# Fitting a minibinder to a winged helix-turn-helix regulator

How do you cover a surface that mixes bulky aromatic rings and aliphatic patches with charged side chains? The nonpolar parts need close packing, while any charge that gets buried needs a partner to replace its water. That is the problem posed by our target, a winged helix-turn-helix transcriptional regulator from the Terrabacteria group.

Here is the target: MDPDRASDGWSVLADATRRAIVARLAEGPQAVGQLAAELPVSRSAVSQHLKILKDAGLVSEHAVGTRRIYRLNPTAVAALRDQLDTFWQRAMALYAS

And here is our starting binder, with three helices and 83 residues: STIIDQIRDVAQFALDLTAQDPDLDDLRRRIRETARQLIARIRRVDRAEAAGDARAARAAKRSVREYLRRQRRLVDRALGKLQ

Here is the predicted structure of the unmutated complex.
Amino acid sequence: MDPDRASDGWSVLADATRRAIVARLAEGPQAVGQLAAELPVSRSAVSQHLKILKDAGLVSEHAVGTRRIYRLNPTAVAALRDQLDTFWQRAMALYAS
Amino acid sequence: STIIDQIRDVAQFALDLTAQDPDLDDLRRRIRETARQLIARIRRVDRAEAAGDARAARAAKRSVREYLRRQRRLVDRALGKLQ
Repeated sequence: MDPDRASDGWSVLADATRRAIVARLAEGPQAVGQLAAELPVSRSAVSQHLKILKDAGLVSEHAVGTRRIYRLNPTAVAALRDQLDTFWQRAMALYAS
Repeated sequence: STIIDQIRDVAQFALDLTAQDPDLDDLRRRIRETARQLIARIRRVDRAEAAGDARAARAAKRSVREYLRRQRRLVDRALGKLQ
């Protein structure tokens, strides 16, 4: 953990590209190419962010032909809440007294 | 990034997640306003501490904590609207 400021626990949400990917997946499943077309990053970068999101339990992939389609997990709300709870706890601690 | 930057990022994320649902306009409005109020209270803490005013700093910190709790509830509601 080394986010610089108030929270280490929301490091998944700290990256603007990852936030944008999650917001687009909230609208429905998408392939890597679709996400890359909508974001100012390379396809390789999108794939790397998706791996981080997958490892964090927020998204899953499945093959449709030769494409990998990503979607938010049914449990994504709980996983996002867990990420944010660490942020809220640390922010509260900064102003405890 | 600063605590203020992080507060902005969290608010924007909740706004982006709910952007396509017009039924959540009031929730988004409250998230934006609470973020602005929270940032203003944090700056009051900074000013009170710089002035050495312990009473004002304590009052401002209580207000920051109140607004953090409000923002947490609002953001949680935004997350709960995803299906």

Every structure and binding outcome here is computed; none is measured. We compare each variant with the best design so far, which we call the reference.

## Helix 3 and its neighbours

We begin with V45K/L68R/R69L/R72F. Binder V45, on helix 2, touches target Y95. On helix 3, L68 lies against target W88, A91 and M92, with R69 on M92 and R72 on W88. The predicted verdict is strongly detrimental.

Binder K45 still reaches Y95 and F72 meets target D85 and W88, but R68 loses A91 and L69 loses steady contact. Farther away, binder D9 loses its salt bridge to target R19. A charge in the nonpolar patch around position 68 is a plausible cause, though four simultaneous mutations leave that open.

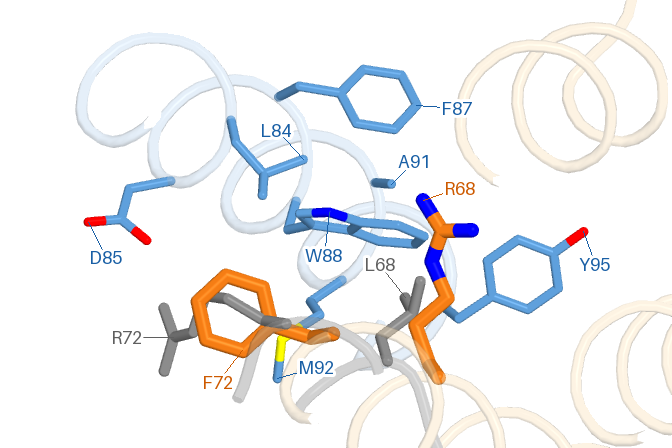
L68R and R72F are shown near target W88, A91 and M92, with old side chains gray, new ones orange and target residues blue. Dashes in these pictures mark polar contacts in a single prediction; the discussion ignores those that don't recur across predictions.

Next is L79M, at a helix 3 leucine that touches target L80, R81 and L84. This mutation is expected to leave affinity intact. Methionine keeps those neighbours and adds a backbone hydrogen bond with R81, while binder F13 loses target L80. It looks like an even exchange, and the reference stays.

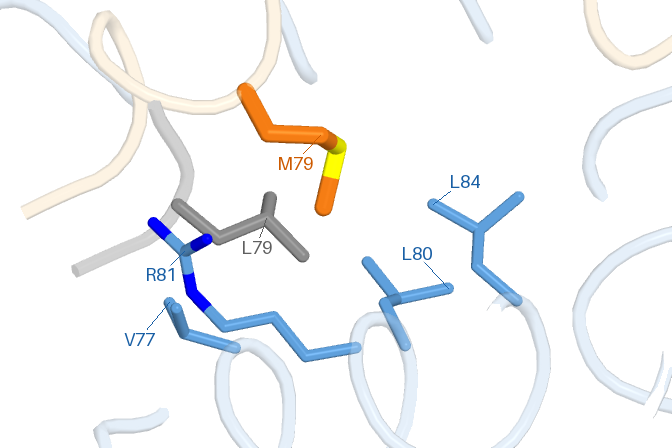
L79M is shown beside target L80, R81 and L84.

Now consider D9N/L17V/Q71M/L79Y. Binder D9 touches target W10 and pairs with R19, L17 grazes target A23 and A26, Q71 rests on target W88, and L79 sits as we just saw. The variant is predicted to bind less strongly than the reference.

Binder V17 settles on A23 and M71 keeps W88, but N9 has no lasting contact. Y79 touches target L84 and makes a backbone hydrogen bond with R81, yet loses L80. Its rigid ring may fit poorly, although no mutation is isolated here.

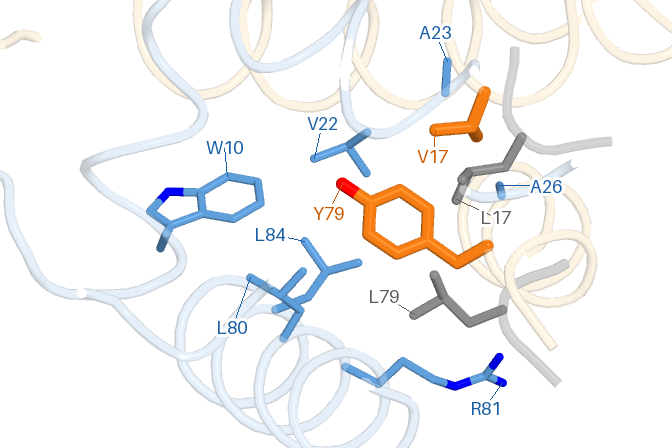
L79Y and L17V are shown with target A23, A26, L80, R81 and L84.

## Helix 1 and the aromatic patches

In F13E/L17W/I42L/V75M, binder F13 starts among target L13, R19, V22 and L80, with L17 at the edge of A23 and A26. Binder I42 touches target Y95, and V75 touches target W88. The computed verdict is strongly detrimental. The binder cannot be placed reliably, so we have no new contacts to read. Putting a carboxylate into a largely nonpolar pocket could be costly, as could the bulk of tryptophan.

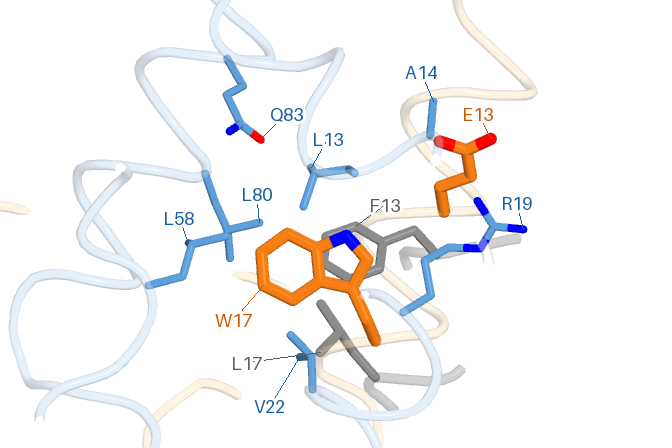
F13E and L17W are shown with target L13, R19, V22 and L80.

S1G changes the binder's first residue, which has no stable partner on the target. We expect affinity to be essentially unchanged. Glycine finds no partner either, so this tip probably lies outside the interface.

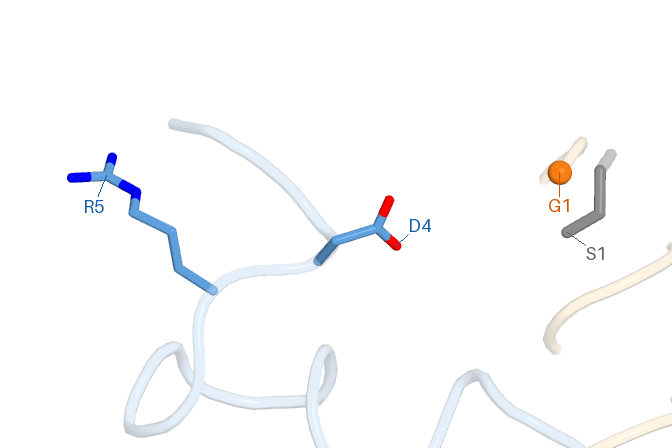
S1G is shown with target D4 and R5.

Then comes T2N/D9P/L17A/D76N. Binder T2 is free of the target, and L17 only brushes it. Binder D9 and D76 form salt bridges with target R19 and R81, respectively. Modelled binding is weaker than for the reference.

Both bridges disappear, N2 and A17 make no steady contact, and binder L79 stops packing against R81. Proline also lacks the amide hydrogen a helix needs, so distortion of helix 1 may contribute, though we cannot separate these effects.

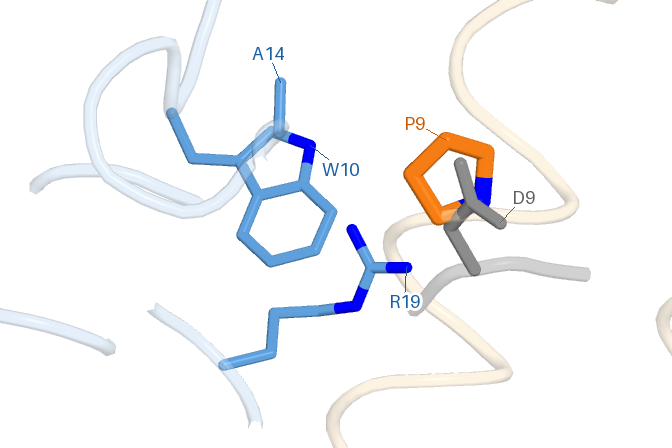
D9P is shown near target W10, A14 and R19.

R65Y replaces a helix 3 arginine that lies along target M92, Y95 and A96 and hydrogen bonds to the Y95 backbone. The predicted effect is inconsequential. Tyrosine keeps M92 and A96 but gives up Y95, while binder R72 gains M92. Apparently that hydrogen bond is dispensable. Our reference is still the starting design.

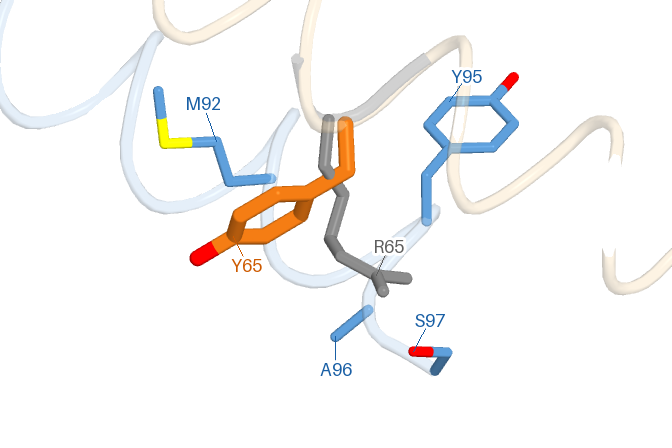
R65Y is shown alongside target M92, Y95 and A96.

## Around target W10 and W88

What about D9T on its own? Recall that this binder aspartate touches target W10 and forms a salt bridge with R19. The mutation is expected to raise affinity, and it enters the reference.

Threonine gives up the bridge and only skims target W10, L13 and A14, while binder L79 gains a backbone hydrogen bond with target R81. Such light contacts hardly explain the gain. Perhaps a small, neutral side chain is cheaper to shield from water here. This also suggests that losing this bridge was not, by itself, the trouble with the variants carrying asparagine or proline.

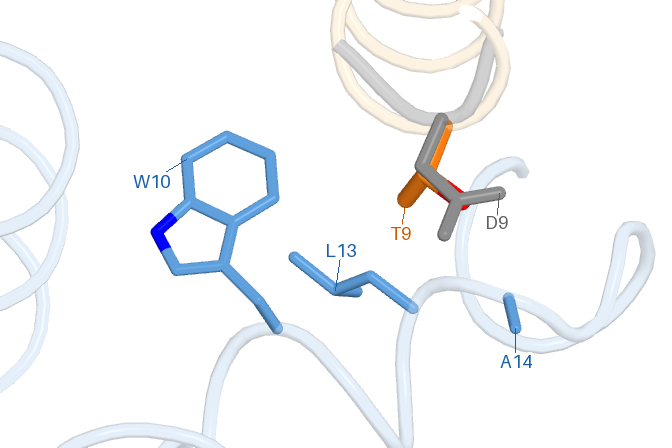
D9T is shown near target W10, L13 and A14, with the old binder laid onto the new pose.

Next door, V10I alters a binder valine that now contacts target W10, L84 and W88. This variant is predicted to bind more strongly than the reference, and we carry it forward. Isoleucine keeps those partners and also reaches target F87. Its extra carbon probably fills space among the rings while preserving the branched, nonpolar shape.

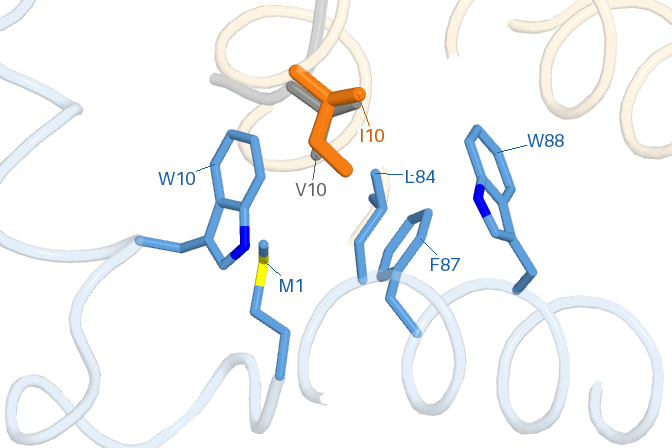
V10I is shown among target W10, L84, F87 and W88.

Q71L changes the helix 3 glutamine resting on target W88. The computed verdict is inconsequential, so glutamine stays. Leucine touches the same ring, which suggests that a more hydrophobic side chain adds little here.

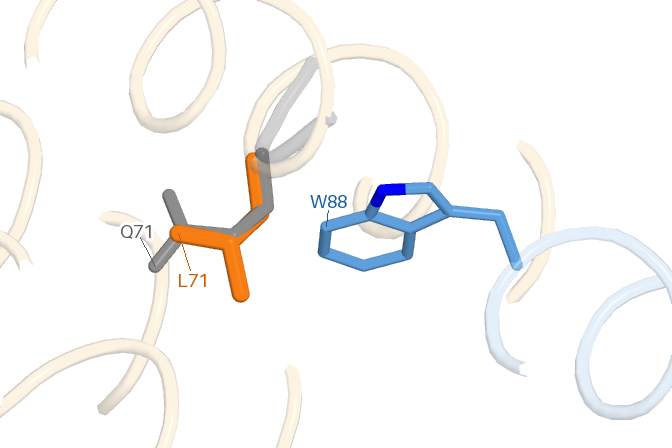
Q71L is shown against target W88.

## The binder's tail and the pocket at target V22

Q83R alters the binder's last residue, which just grazes target R81. Affinity is expected to stay about the same. The arginine makes no persistent contact and presumably faces solvent, and we leave it behind.

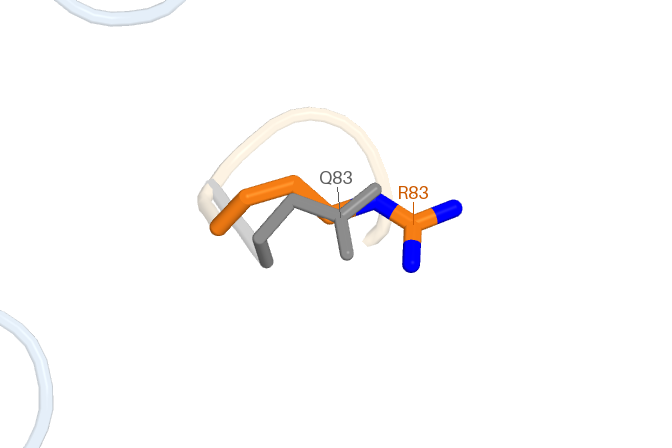
Q83R is shown with no target residue close enough to be drawn.

With F13V, we change the binder ring that now sits against target W10, L13, R19 and V22. The variant is modelled to bind less strongly than the reference. Valine retains L13 and R19 but loses W10 and V22. Binder L17 picks up V22 and other contacts shift, apparently without making up the difference. The likely lesson is that this pocket needs a large nonpolar group to span it.

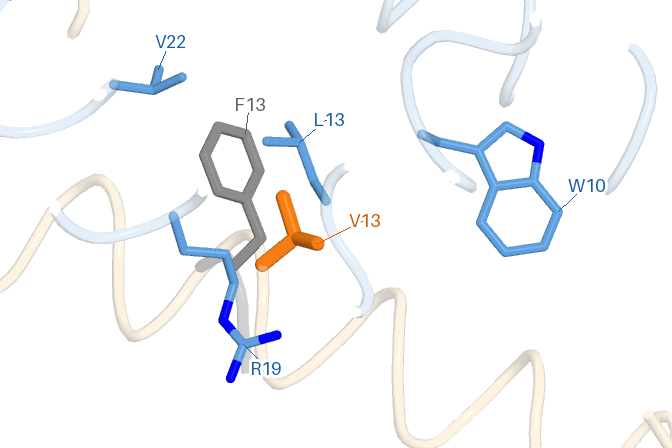
F13V is shown with target W10, L13, R19 and V22.

L82V shortens a leucine in the binder's tail that leans on target V77. The prediction is that this is detrimental. Valine loses V77 and makes only glancing contact with target A26. Both side chains are hydrophobic, so reach is probably what matters, and leucine stays.

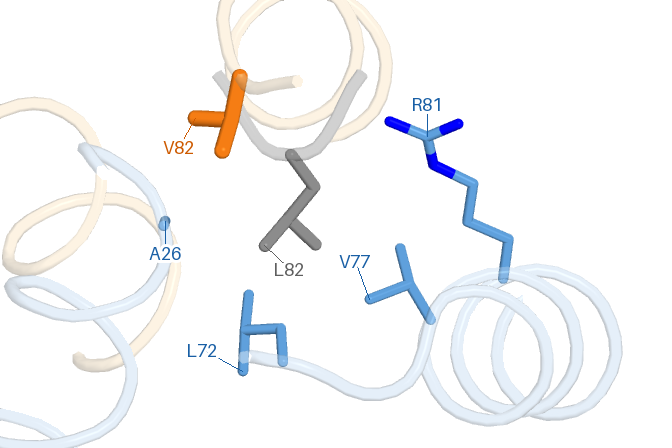
L82V is shown near target A26, L72 and V77.

## The charged rim

Now take Q12D/Q20R/L79M/G80K. Binder Q12 touches target R19, and Q20, in the loop after helix 1, touches target R24. Binder L79 has both packing and a backbone hydrogen bond with target R81, which G80 scarcely reaches. Together these mutations are expected to raise affinity, and all four join the reference.

Binder D12 forms a salt bridge with R19, and R20 bridges to target E27 and E38, despite lying near the like charge of R24. M79 keeps the hydrogen bond and meets target L84, while K80 remains marginal. Charge pairing is the most plausible explanation, since L79M alone was neutral earlier, but we cannot credit any single mutation.

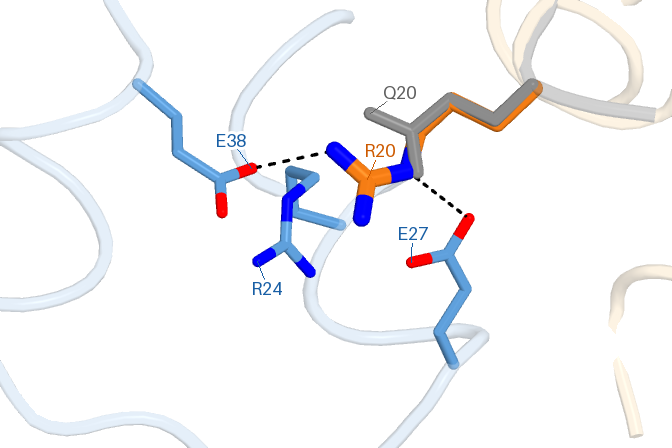
Q20R is shown with target R24, E27 and E38.

## Along the target's C-terminal helix

R65A trims the binder arginine that covers target M92, Y95 and A96 and hydrogen bonds to the backbone of the latter two. The variant is predicted to bind about as strongly as the reference, which we keep. Alanine merely brushes Y95. As with tyrosine here, we infer that the arginine's contacts bring little net benefit, perhaps because water competes for them.

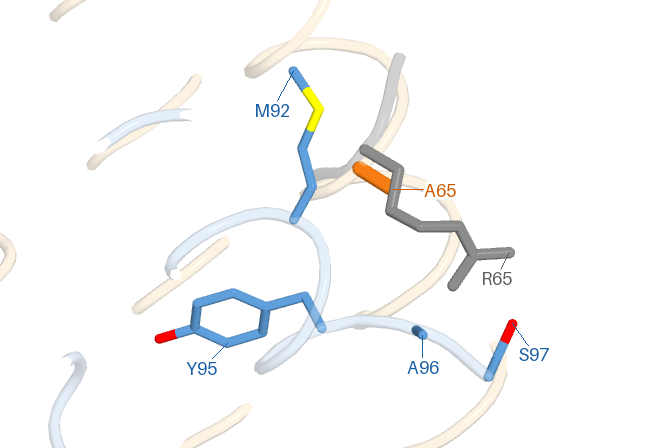
R65A is shown beside target M92, Y95, A96 and S97.

V64R replaces a helix 3 valine that touches target Y95. The modelled effect is inconsequential, and valine stays. Arginine also lies against Y95, while binder V45 and K61 lose contact with it. Its long aliphatic stem may stand in for the packing that is lost.

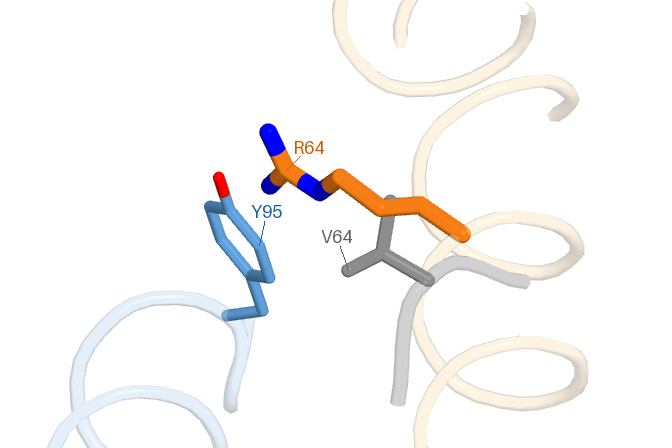
V64R is shown next to target Y95.

In D12N/R69A/Q71A/R72K, binder D12 starts out paired with target R19, R69 touches target M92, and Q71 and R72 both contact target W88. The set is expected to leave affinity intact, and it is not adopted.

Binder N12 touches R19 without a salt bridge, A69 hardly reaches M92, and A71 and K72 keep W88. Unless opposing effects cancel, these positions are tolerant, and the bridge from position 12 is not essential.

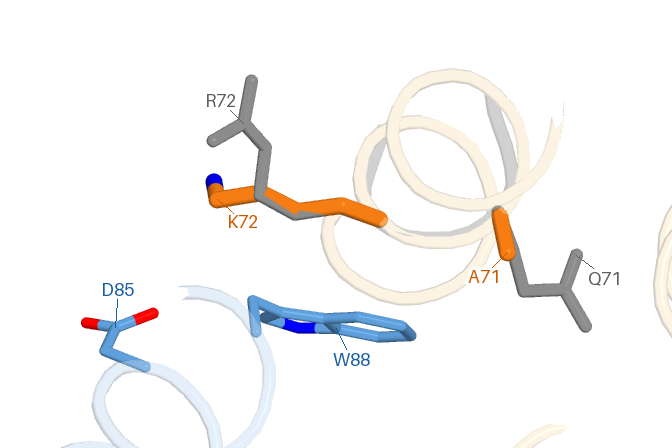
R72K and Q71A are shown with target D85 and W88.

S1P/I10V/Q71L/M79L spans the binder. S1 has no steady partner, I10 sits among target W10, L84, F87 and W88, and Q71 touches W88. Binder M79 meets target L84 and has a backbone hydrogen bond with R81. Predicted binding is about level with the reference, which stands.

Binder V10 loses F87 and L79 loses L84, while P1 stays free and L71 keeps W88. Binder R72 gains a salt bridge with target D85, and K61 a hydrogen bond to the backbone of target S97. These may offset the smaller side chain at position 10, so isoleucine's advantage could depend on its context.

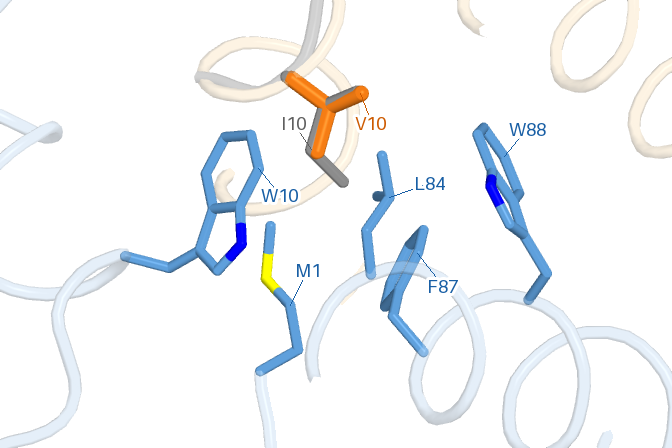
I10V is shown among target W10, L84, F87 and W88.

## The whole interface

The best design carries D9T/V10I/Q12D/Q20R/L79M/G80K. It is predicted to bind far better than the start, and its interface is modelled with confidence.

Here is its sequence: STIIDQIRTIADFALDLTARDPDLDDLRRRIRETARQLIARIRRVDRAEAAGDARAARAAKRSVREYLRRQRRLVDRAMKKLQ

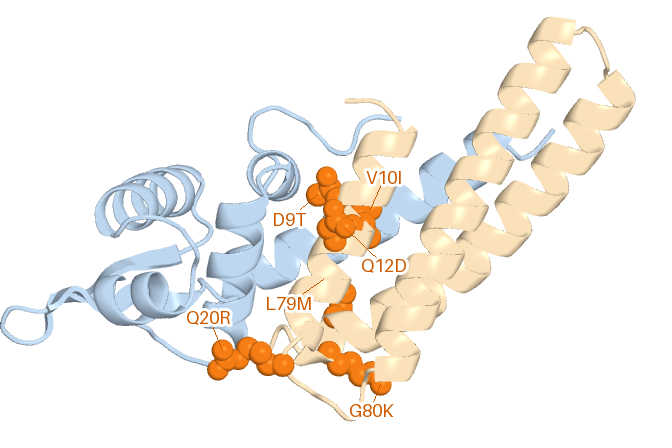
The final complex is shown with the target pale blue, the binder pale orange and side chains that differ from the start as orange spheres.

So what does this target want? On binder helix 1, the predictions favor threonine over aspartate at 9, isoleucine at 10 among the target's aromatic rings, and phenylalanine at 13 to span from target W10 to V22. In the tail, they favor a leucine at 82 that reaches target V77. At the rim, they favor a combination that includes arginine at 20, facing target E27 and E38.

Binder L68 covers target W88, A91 and M92 and is probably best kept nonpolar, although it is never changed alone. Positions 64, 65 and 71 and the two terminal residues appear tolerant, and 79 accepts leucine or methionine. The predictions argue against shrinking 13 or 82 and, less certainly, against charge at 13 or 68 and proline within helix 1.